# Reading an Antibody Interface on a *Polaribacter* Cytochrome c

## Where the starting design sits

The target is a cytochrome c from *Polaribacter*, a member of a family of heme proteins known for carrying electrons. The binder is an antibody Fv, a VH domain paired with a VL domain. Structures and outcomes here are all computed, not measured, and the predicted effects on binding may be mistaken.

Target sequence: MNNYFKIIKKYVLFFIVLSLTSCLTNVEDEVEIDPCLDITFSVSVKPIIDAHCVQCHGNGGIYPNLTSYNLISLVAGKIKSEVVSREMPKEESLTQDQIDAIVCWVDSGALNN

Starting design: VH: EVQLVQSGAEVKKPGASVKVSCKASGYTYKFQFDHWVRQAPGQGLEWMGRIVINNGDTNYAQKFQGRVTMTRDTSISTAYMELSRLRSDDTAVYYCARLGLAYWGQGTLVTVSS VL: QSVLTQPPSVSEAPRQRVTISCSGSSSNIEGQHVHWYQQLPGKAPKLLIYYNKKRPAGVSDRFSGSKSGTSASLAISGLQSEDEADYYCAAWDESLSAWVFGGGTKLTVL

Structure prediction before any mutation:
């Protein structure tokens, strides 16, 4: 991935110089910062789990308890795989934004932030 | 291109309040937070707090608890930080920041002098 | 009195390599990501490194970050006069429920 960006930048600069003699459509390379930087456990992830998961995954039920950071983080990878596959939650659906928030949080280390 | 544009510099007397605005433009996704960070002349960066843009919930650094109020107006993509009971050591440049602390406004100088 | 500790200044000759340390604790650097900011004179801070070692697009690969235990380091290779700036580390602190910064390091290229 990084090699492709370096190559593209080099040739885009070269084409800009040459376009004084020809018509080329300029393609802007957007500089993107990882949108996962905005995702936190406390504001982004915990509310999703509280609203959609703890009905079955809380209060001493028969399923894994997901009521606290320590309990949630222990199974963070499993939570990610289940929501990405849409196996969980069973009787409702998460929006893609909600799934993406969980994926961001897990992939950035499932930190207590 | 993401831009955070802040209101202009302010001169205040001790005991007054100041309200700084921060307008976001040029983005294609929703920010979760607006953060405020200040920098006294010749000093380092100091985080003041943040507001959750979606619902208005706030988290303030303990040093500013009781003096700072953060609000937002989502209809105009603008966040606000108000600091009350100003004193001379509140003289600083005040920054807003978004996407964690990735995008920064240009800063607003607030001078508190008698 | 910053929560994270940085040297106040570092200096090195052009084209050489410099490191800037950032020392924290178990409530911040050890369990949280470290981010680095460059602040040119009279400008707002600019994100230089995030998630300990990732570079935003447009940031030169002469800048690299690392983290070990309660400490983090920013390395700048191939020093240029344009690198003269103040550099700050930052992390979330779990015990304060707040962002914390280092005191800043002024880099001089001699």
């Amino acid at each position: 991935m990084n090699n492709y960006f370096k190559i593209i930048k080099k040739y885009v600069l070269f084409f800009i110089v040459l376009s004084l003699t020809s018509c080329l459509t300029n393609v802007e390379d957007e500089v993107e910062i990882d949108p996962c930087l905005d995702i936190t456990f406390s504001v982004s992830v915990k509310p999703i789990i509280d609203a959609h998961c703890v009905q079955c995954h809380g209060n001493g039920g028969i399923y894994p308890n997901l009521t606290s950071y320590n309990l949630i983080s222990l199974v963070a990878g499993k939570i990610k795989s289940e929501v990405v596959s849409r196996e969980m939650p069973k009787e409702e659906s998460l929006t893609q934004d909600q799934i993406d928030a969980i994926v961001c949080w897990v992939d950035s280390g499932a930190l207590n932030n | 291109e993401v831009q955070l544009v802040q209101s202009g510099a302010e001169v205040k007397k001790p005991g007054a309040s100041v309200k700084v605005s921060c307008k976001a433009s040029g983005y294609t996704y929703k920010f979760q937070f607006d953060h405020w960070v200040r920098q006294a002349p010749g000093q380092g960066l100091e985080w003041m707090g943040r507001i959750v843009i979606n619902n208005g919930d706030t988290n303030y650094a303990q040093k500013f608890q009781g003096r700072v109020t953060m609000t937002r107006d989502t209809s105009i993509s603008t966040a606000y930080m108000e600091l009350s009971r100003l004193r001379s050591d509140d003289t600083a440049v005040y920054y807003c920041a978004r996407l964690g602390l990735a995008y920064w406004g240009q800063g607003t100088l607030v001078t508190v002098s008698s | 009195q910053s929560v994270l500790t940085q040297p106040p200044s570092v200096s090195e000759a052009p084209r050489q390599r410099v490191t800037i340390s950032c020392s924290g604790s178990s409530s911040n650097i050890e369990g949280q990501h470290v981010h680095w900011y460059q602040q040119l004179p009279g400008k707002a801070p600019k994100l230089l490194i995030y998630y300990n070692k990732k570079r935003p697009a447009g940031v030169s690969d002469r800048f690299s970050g690392s983290k070990s235990g309660t400490s983090a380091s920013l390395a700048i290779s191939g020093l240029q006069s344009e690198d003269e700036a103040d550099y700050y580390c930052a992390a979330w602190d779990e015990s304060l429920s707040a962002w914390v910064f280092g005191g800043g390091t002024k880099l001089t290229v001699l």

Residues are numbered sequentially along each chain as shown. The design straddles a short stretch of the target, from Val31 to Val43, and reaches across to the chain's far end, near Ser108 to Asn113. VH covers the middle of this site. In CDR-H1, the backbone of Gln32 hydrogen-bonds to target Asp38, and Phe33 packs against Asp38, Thr40 and Val43. In CDR-H3, Leu99 lies against Ile33, Pro35, Leu37 and Asp38, while the backbone of Gly100 also bonds to Asp38. VL holds the edges: the side chains of Gln32, His33 and Tyr51 hydrogen-bond to the target's backbone, and Trp92 packs on Asn113.

Each mutant below makes one change to the best design so far, called the reference.

## The CDR-H3 loop

The first mutant has glycine in place of Ala102 in VH. Ala102 sits late in CDR-H3, where its small methyl group packs on target Ile33. The change is predicted to boost binding, and the mutant becomes the reference. Gly102 only skims Ile33, but VL gains contacts: Tyr50 hydrogen-bonds to Asp34, and Pro56 and Val59 pack on Val31. Removing even a methyl group may let the two chains settle closer to the target.

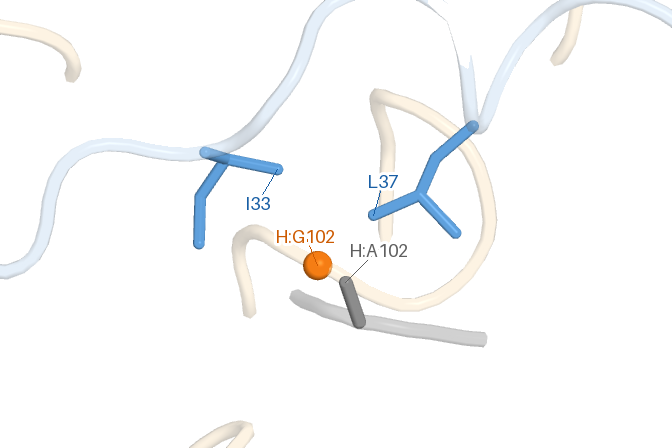
Glycine in place of VH Ala102, with the old side chain in gray, the new residue in orange and target residues Ile33 and Leu37 in blue. Dashes in these pictures mark polar contacts in a single prediction; a bond that most other predictions lack is treated as absent in the text.

Next comes phenylalanine in place of Leu99 in VH, earlier in the same loop. In the reference, Leu99 packs on target Ile33, Pro35 and Asp38. This mutant ranks worse, and the reference stands. Phe99 still covers Ile33 and Asp38 but no longer Pro35, and the backbone bond from Gly100 to Asp38 disappears. The likely reason is size: the bulkier ring seems to disturb its neighbors.

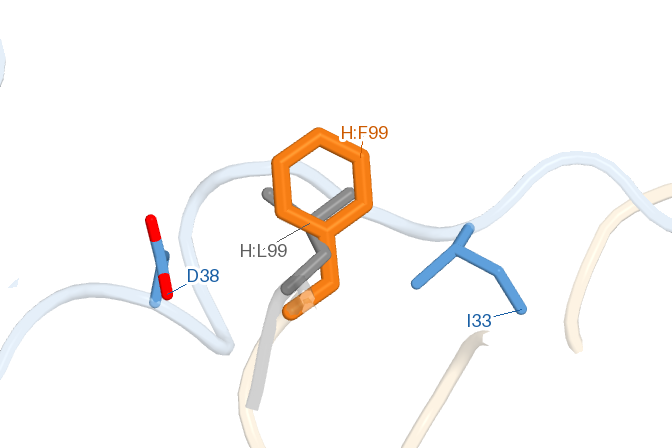
Phenylalanine in place of VH Leu99, with the old binder laid onto the new pose and target residues Ile33 and Asp38 drawn.

## CDR-H1 and the light-chain edge

Attention moves to CDR-H1, with glutamine in place of Phe33 in VH. The phenylalanine packs on target Asp38, Thr40 and Val43, a partly polar surface. Computed binding goes up, and Gln33 joins the reference. Its side chain hydrogen-bonds to the backbone of Asp38 and still packs on Val43. Nearby, Phe31 now packs on Ile39, Ser44 and Ile48, though Gln32 loses its contacts with Asp38 and VL Tyr51 loses its bond to Leu37. A polar side chain probably suits this spot better than a purely greasy one.

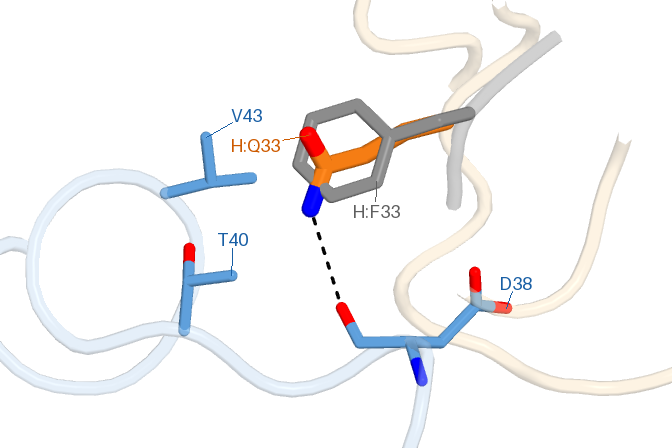
Glutamine in place of VH Phe33, beside target residues Asp38, Thr40 and Val43.

On the VL side, a mutant carries leucine in place of His33 in CDR-L1. The histidine side chain hydrogen-bonds to the backbone of target Ser108 and packs on Ser108 and Leu111. The calculation sees next to no difference, so the reference is kept. Leu33 packs on Leu111 alone, while VL Glu94 picks up a hydrogen bond to Asn112. That new bond, together with leucine's greasy fit to Leu111, may offset what is lost.

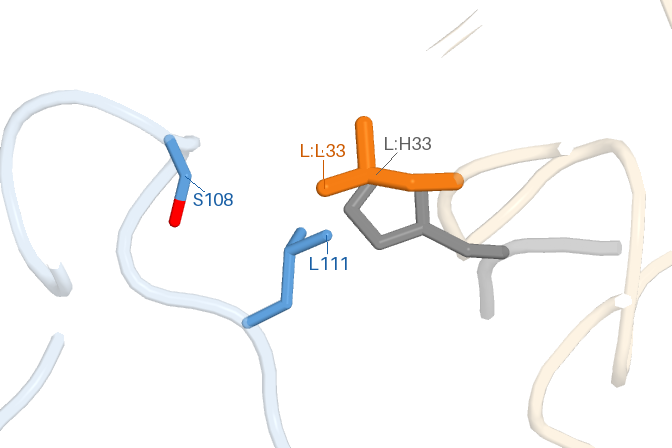
Leucine in place of VL His33, with target residues Ser108 and Leu111.

## Where CDR-H3 and CDR-H1 meet the target

The next mutant has leucine in place of Gly102 in VH, the position that held alanine at the start. The glycine makes only slight contact with Ile33. The change is strongly disfavored by the calculation, and glycine stays. Leu102 does pack on target Leu37, yet Leu99 lets go of Ile33 and Pro35, and Tyr103 loses its hydrogen bond to the backbone of Ile33. A large side chain here probably pushes the rest of the loop out of place.

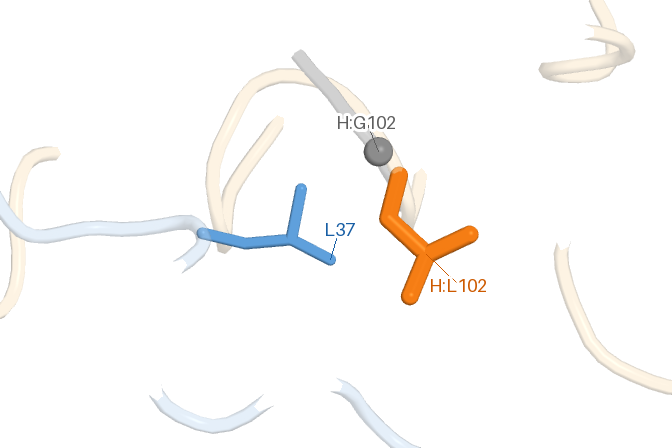
Leucine in place of VH Gly102, with the old binder laid onto the new pose and target residue Leu37 drawn.

In CDR-H1, asparagine takes the place of Phe31 in VH. This phenylalanine has a wide footprint on the target: Ile39, Ser44, Ile48, Asp97, Gln98 and Ala101. Even so, the mutant ranks about level with the reference, which is unchanged. Asn31 only grazes Asp38 and Val43, and CDR-H3 loses backbone bonds to Asp38 from both Leu99 and Gly100. The contacts do not explain why so much can go at so little predicted cost.

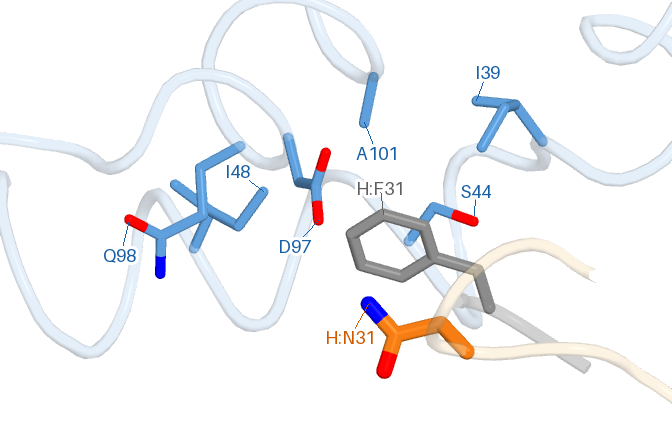
Asparagine in place of VH Phe31, with target residues Ile39, Ser44, Ile48, Asp97, Gln98 and Ala101.

Back in CDR-H3, alanine stands in place of Gly100 in VH, whose backbone hydrogen-bonds to target Asp38. The change is predicted to diminish binding greatly, and it is not adopted. Ala100 packs on Leu37 instead, as does Leu101, and the backbone of Gln33 takes up a bond to Asp38. Those gains come with the loss of Leu99's packing on Ile33 and Pro35. The added methyl group may simply need room that this tight turn toward the target lacks.

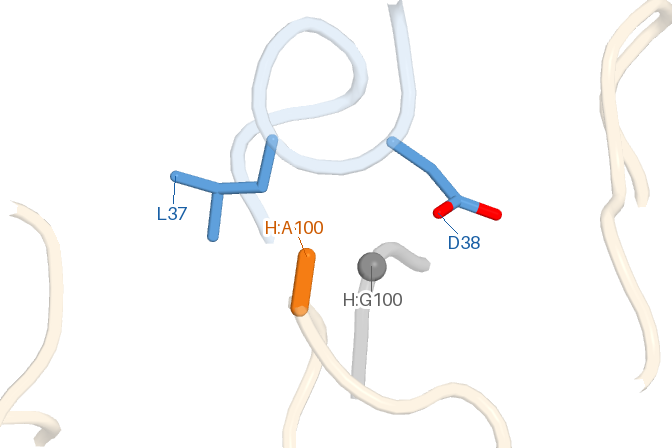
Alanine in place of VH Gly100, with target residues Leu37 and Asp38.

Another mutant has phenylalanine in place of Tyr27 in VH, at the start of CDR-H1. The two side chains differ by one hydroxyl group, and the tyrosine hydrogen-bonds to target Asp38. Computed binding hardly moves, and the reference keeps its tyrosine. Phe27 makes no lasting contact with the target, while Tyr29 newly packs on Ile39. Leu99 and Tyr103 lose contacts too, so this single hydrogen bond appears to carry little weight.

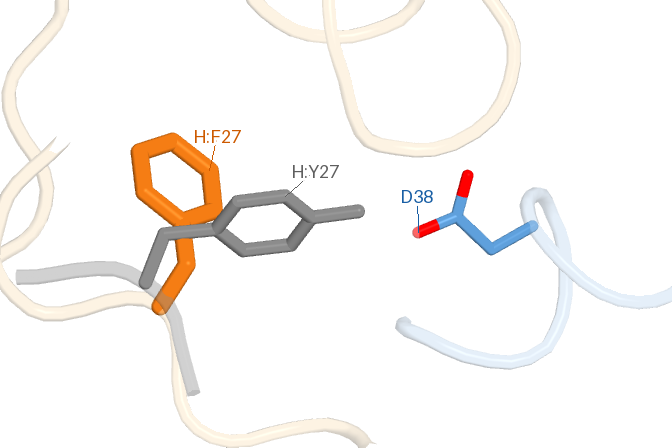
Phenylalanine in place of VH Tyr27, with target residue Asp38.

## CDR-L2 and the end of CDR-H3

In CDR-L2, tryptophan is placed in place of Tyr51 in VL. The tyrosine side chain hydrogen-bonds to the backbone of target Cys36 and packs on Leu37 and Ser108. The calculation neither favors nor disfavors the change, and the reference remains. Trp51 packs on Cys36, Leu37 and Ser108 but gives up the hydrogen bond. The larger aromatic surface plausibly makes up for it.

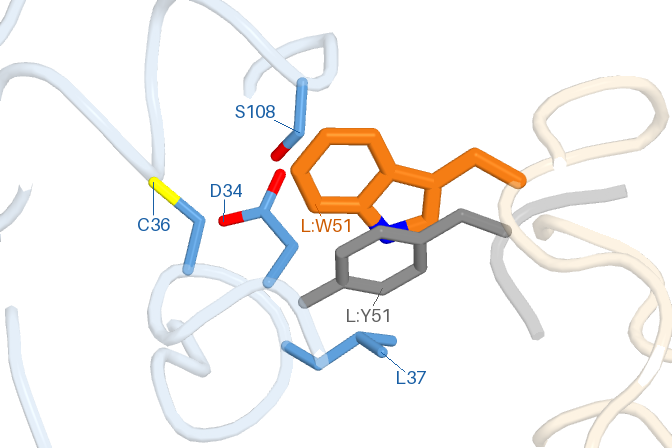
Tryptophan in place of VL Tyr51, with target residues Asp34, Cys36, Leu37 and Ser108.

Glutamine then appears in place of Tyr103 in VH, at the end of CDR-H3. The tyrosine packs on target Ile33 and hydrogen-bonds to its backbone. The mutant ranks better and is the new reference. Gln103 itself hardly meets Ile33. The gains lie in CDR-H1, where Tyr29 packs on and hydrogen-bonds to Asp38 and the backbone of Gln32 bonds to Asp38 again, although Phe31 leaves Ile39, Ser44 and Ile48. Perhaps the smaller, non-aromatic side chain lets CDR-H1 settle closer to Asp38.

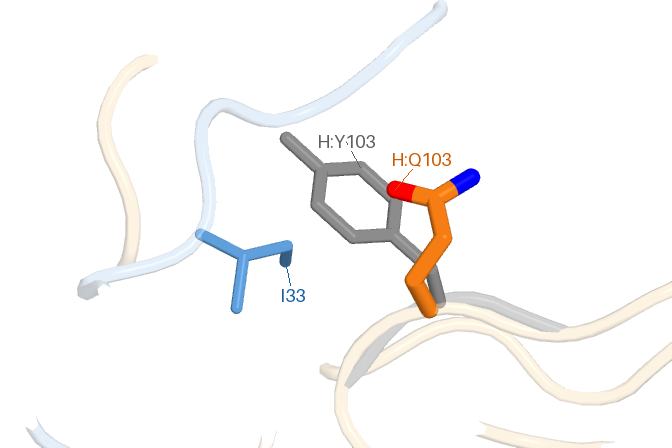
Glutamine in place of VH Tyr103, with the old binder laid onto the new pose and target residue Ile33 drawn.

## CDR-H1 and CDR-H3 around Asp38

Lysine now replaces glutamine, in place of Gln33 in VH. In the reference, the Gln33 side chain hydrogen-bonds to Thr40 and to the backbone of Asp38, and packs on Val43. With a positive charge facing an acidic residue, the mutant ranks far worse, and Gln33 is retained. Lys33 does form a salt bridge with Asp38, but the bond to Thr40 is gone, and Gln32 and Leu99 lose their packing on Asp38. The charge pairing apparently does not repay what the neighbors lose.

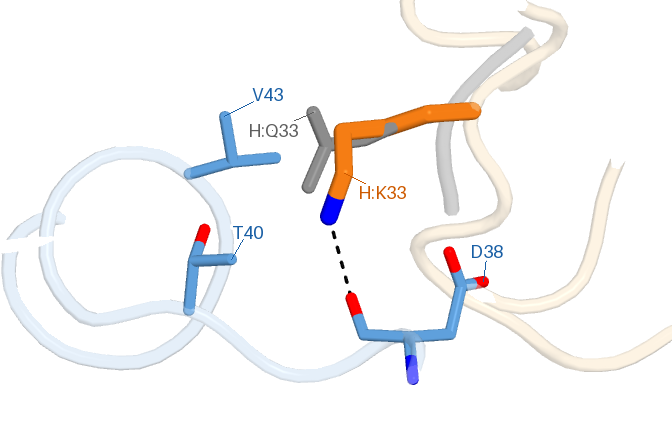
Lysine in place of VH Gln33, with target residues Asp38, Thr40 and Val43.

Two positions earlier in CDR-H1, isoleucine sits in place of Tyr29 in VH. The tyrosine packs on target Pro35 and Asp38 and hydrogen-bonds to Asp38. Predicted binding is essentially unchanged, and the reference is too. Ile29 has no stable contact with the target, and nothing in the contacts shows what compensates.

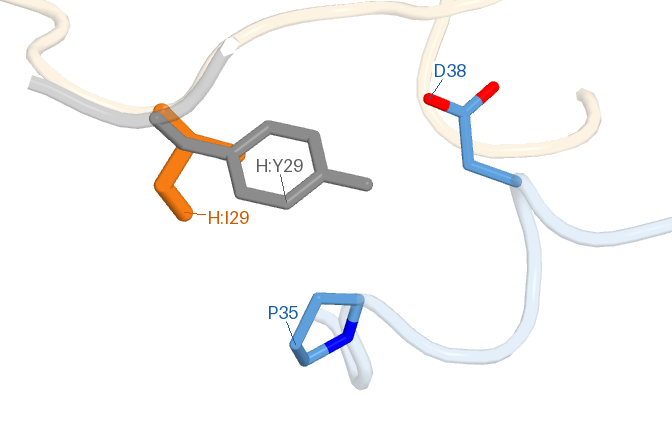
Isoleucine in place of VH Tyr29, with target residues Pro35 and Asp38.

Phenylalanine, the starting residue, returns in place of Gln33 in VH, where the glutamine bonds to Thr40 and the backbone of Asp38. Computed binding goes down, and glutamine holds its place. Phe33 packs on Thr40 and Val43, and VL Tyr51 regains a bond to the backbone of Leu37, but Tyr29 loses Asp38. Phenylalanine's side chain cannot replace the glutamine's hydrogen bonds, which is the likely reason.

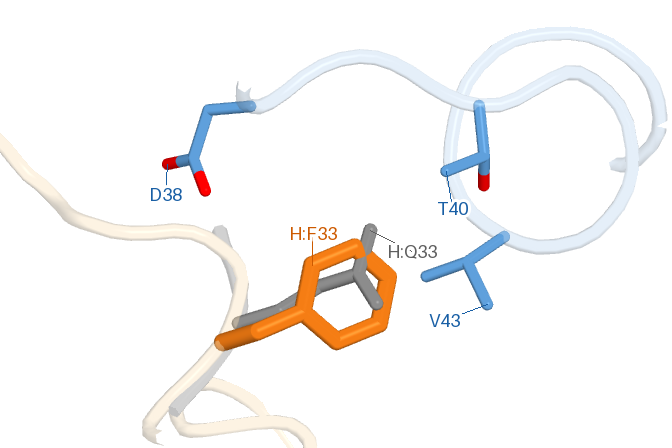
Phenylalanine in place of VH Gln33, with target residues Asp38, Thr40 and Val43.

CDR-H3 is changed again, with tyrosine in place of Leu99 in VH, which packs on target Ile33 and Asp38. The calculation strongly disfavors this mutant, and the reference keeps leucine. Tyr99 packs on Ile33 only. Phe31 regains Ile39, Ser44 and Ile48, while Tyr29 and Gln32 lose hydrogen bonds to Asp38. As with phenylalanine here, a bulky ring seems to fit poorly.

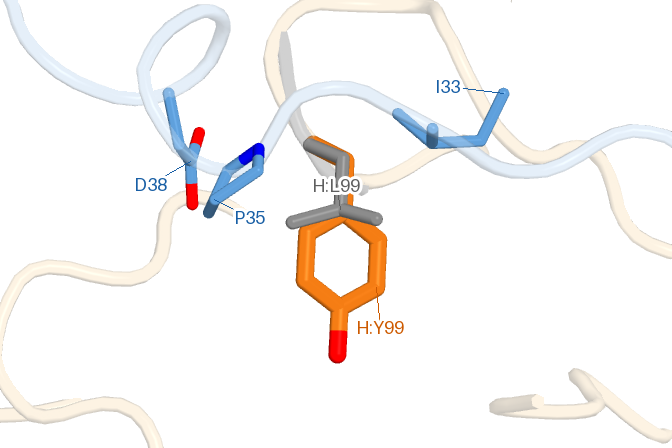
Tyrosine in place of VH Leu99, with target residues Ile33, Pro35 and Asp38.

Finally, alanine, also a starting residue, returns in place of Gly102 in VH, which has little contact with Ile33. Binding is predicted to diminish greatly, and glycine is kept. Ala102 packs on Ile33, but the whole pose shifts, and Gln32 loses its bond to Asp38 and its packing there and on Ile39. Once more, a side chain at this position seems to cost more than its own contact returns.

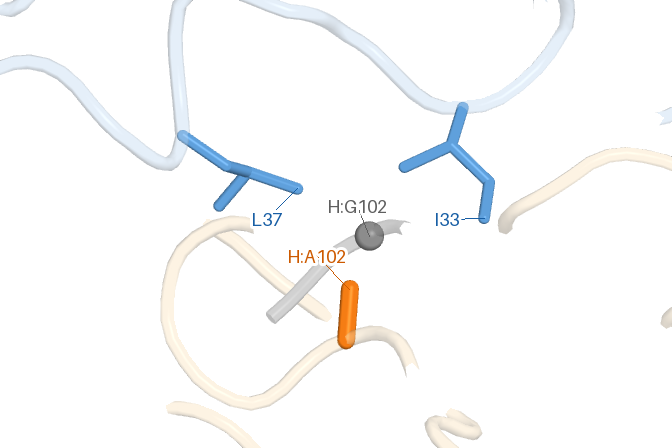
Alanine in place of VH Gly102, with target residues Ile33 and Leu37.

The best design overall therefore carries three VH changes: glutamine in place of Phe33, glycine in place of Ala102 and glutamine in place of Tyr103. Together they rank far better than the starting design.

Final design: VH: EVQLVQSGAEVKKPGASVKVSCKASGYTYKFQQDHWVRQAPGQGLEWMGRIVINNGDTNYAQKFQGRVTMTRDTSISTAYMELSRLRSDDTAVYYCARLGLGQWGQGTLVTVSS VL: QSVLTQPPSVSEAPRQRVTISCSGSSSNIEGQHVHWYQQLPGKAPKLLIYYNKKRPAGVSDRFSGSKSGTSASLAISGLQSEDEADYYCAAWDESLSAWVFGGGTKLTVL

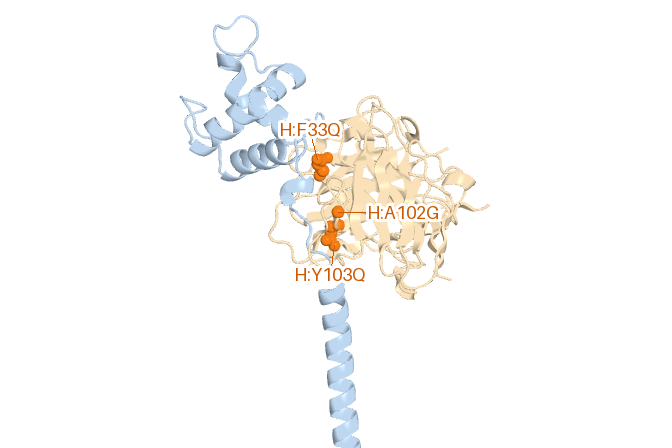
The whole final complex, with the target in pale blue, the binder in pale orange and the side chains that differ from the start as orange spheres.

## What this target wants from a binder

The predictions favor a VH that closes neatly around Asp38. Position 33 wants a neutral, polar side chain: glutamine outranks both phenylalanine and lysine, so neither grease nor positive charge is a good substitute. Position 99 wants leucine, compact and hydrophobic against Ile33; the aromatic rings tried there are disfavored.

Positions 100 and 102 want glycine. Every side chain tried at either one ranks worse, even when it gains a target contact of its own. At position 103, glutamine is preferred to tyrosine, though it is the only replacement tested, and its benefit seems to come through neighboring residues.

Other positions look tolerant. VH 27, 29 and 31, and VL 33 and 51, each accept the one change tried with little predicted effect, despite losing visible contacts. VL still contributes hydrogen bonds to the target's backbone and packing around Val31, Ile33 and Leu37, but most of those residues are untested.

The broader lesson is to avoid bulk in CDR-H3 and to judge a change by what it does to its neighbors. Here a new contact, even a salt bridge, is a poor guide to predicted binding when the surrounding loops lose their hold.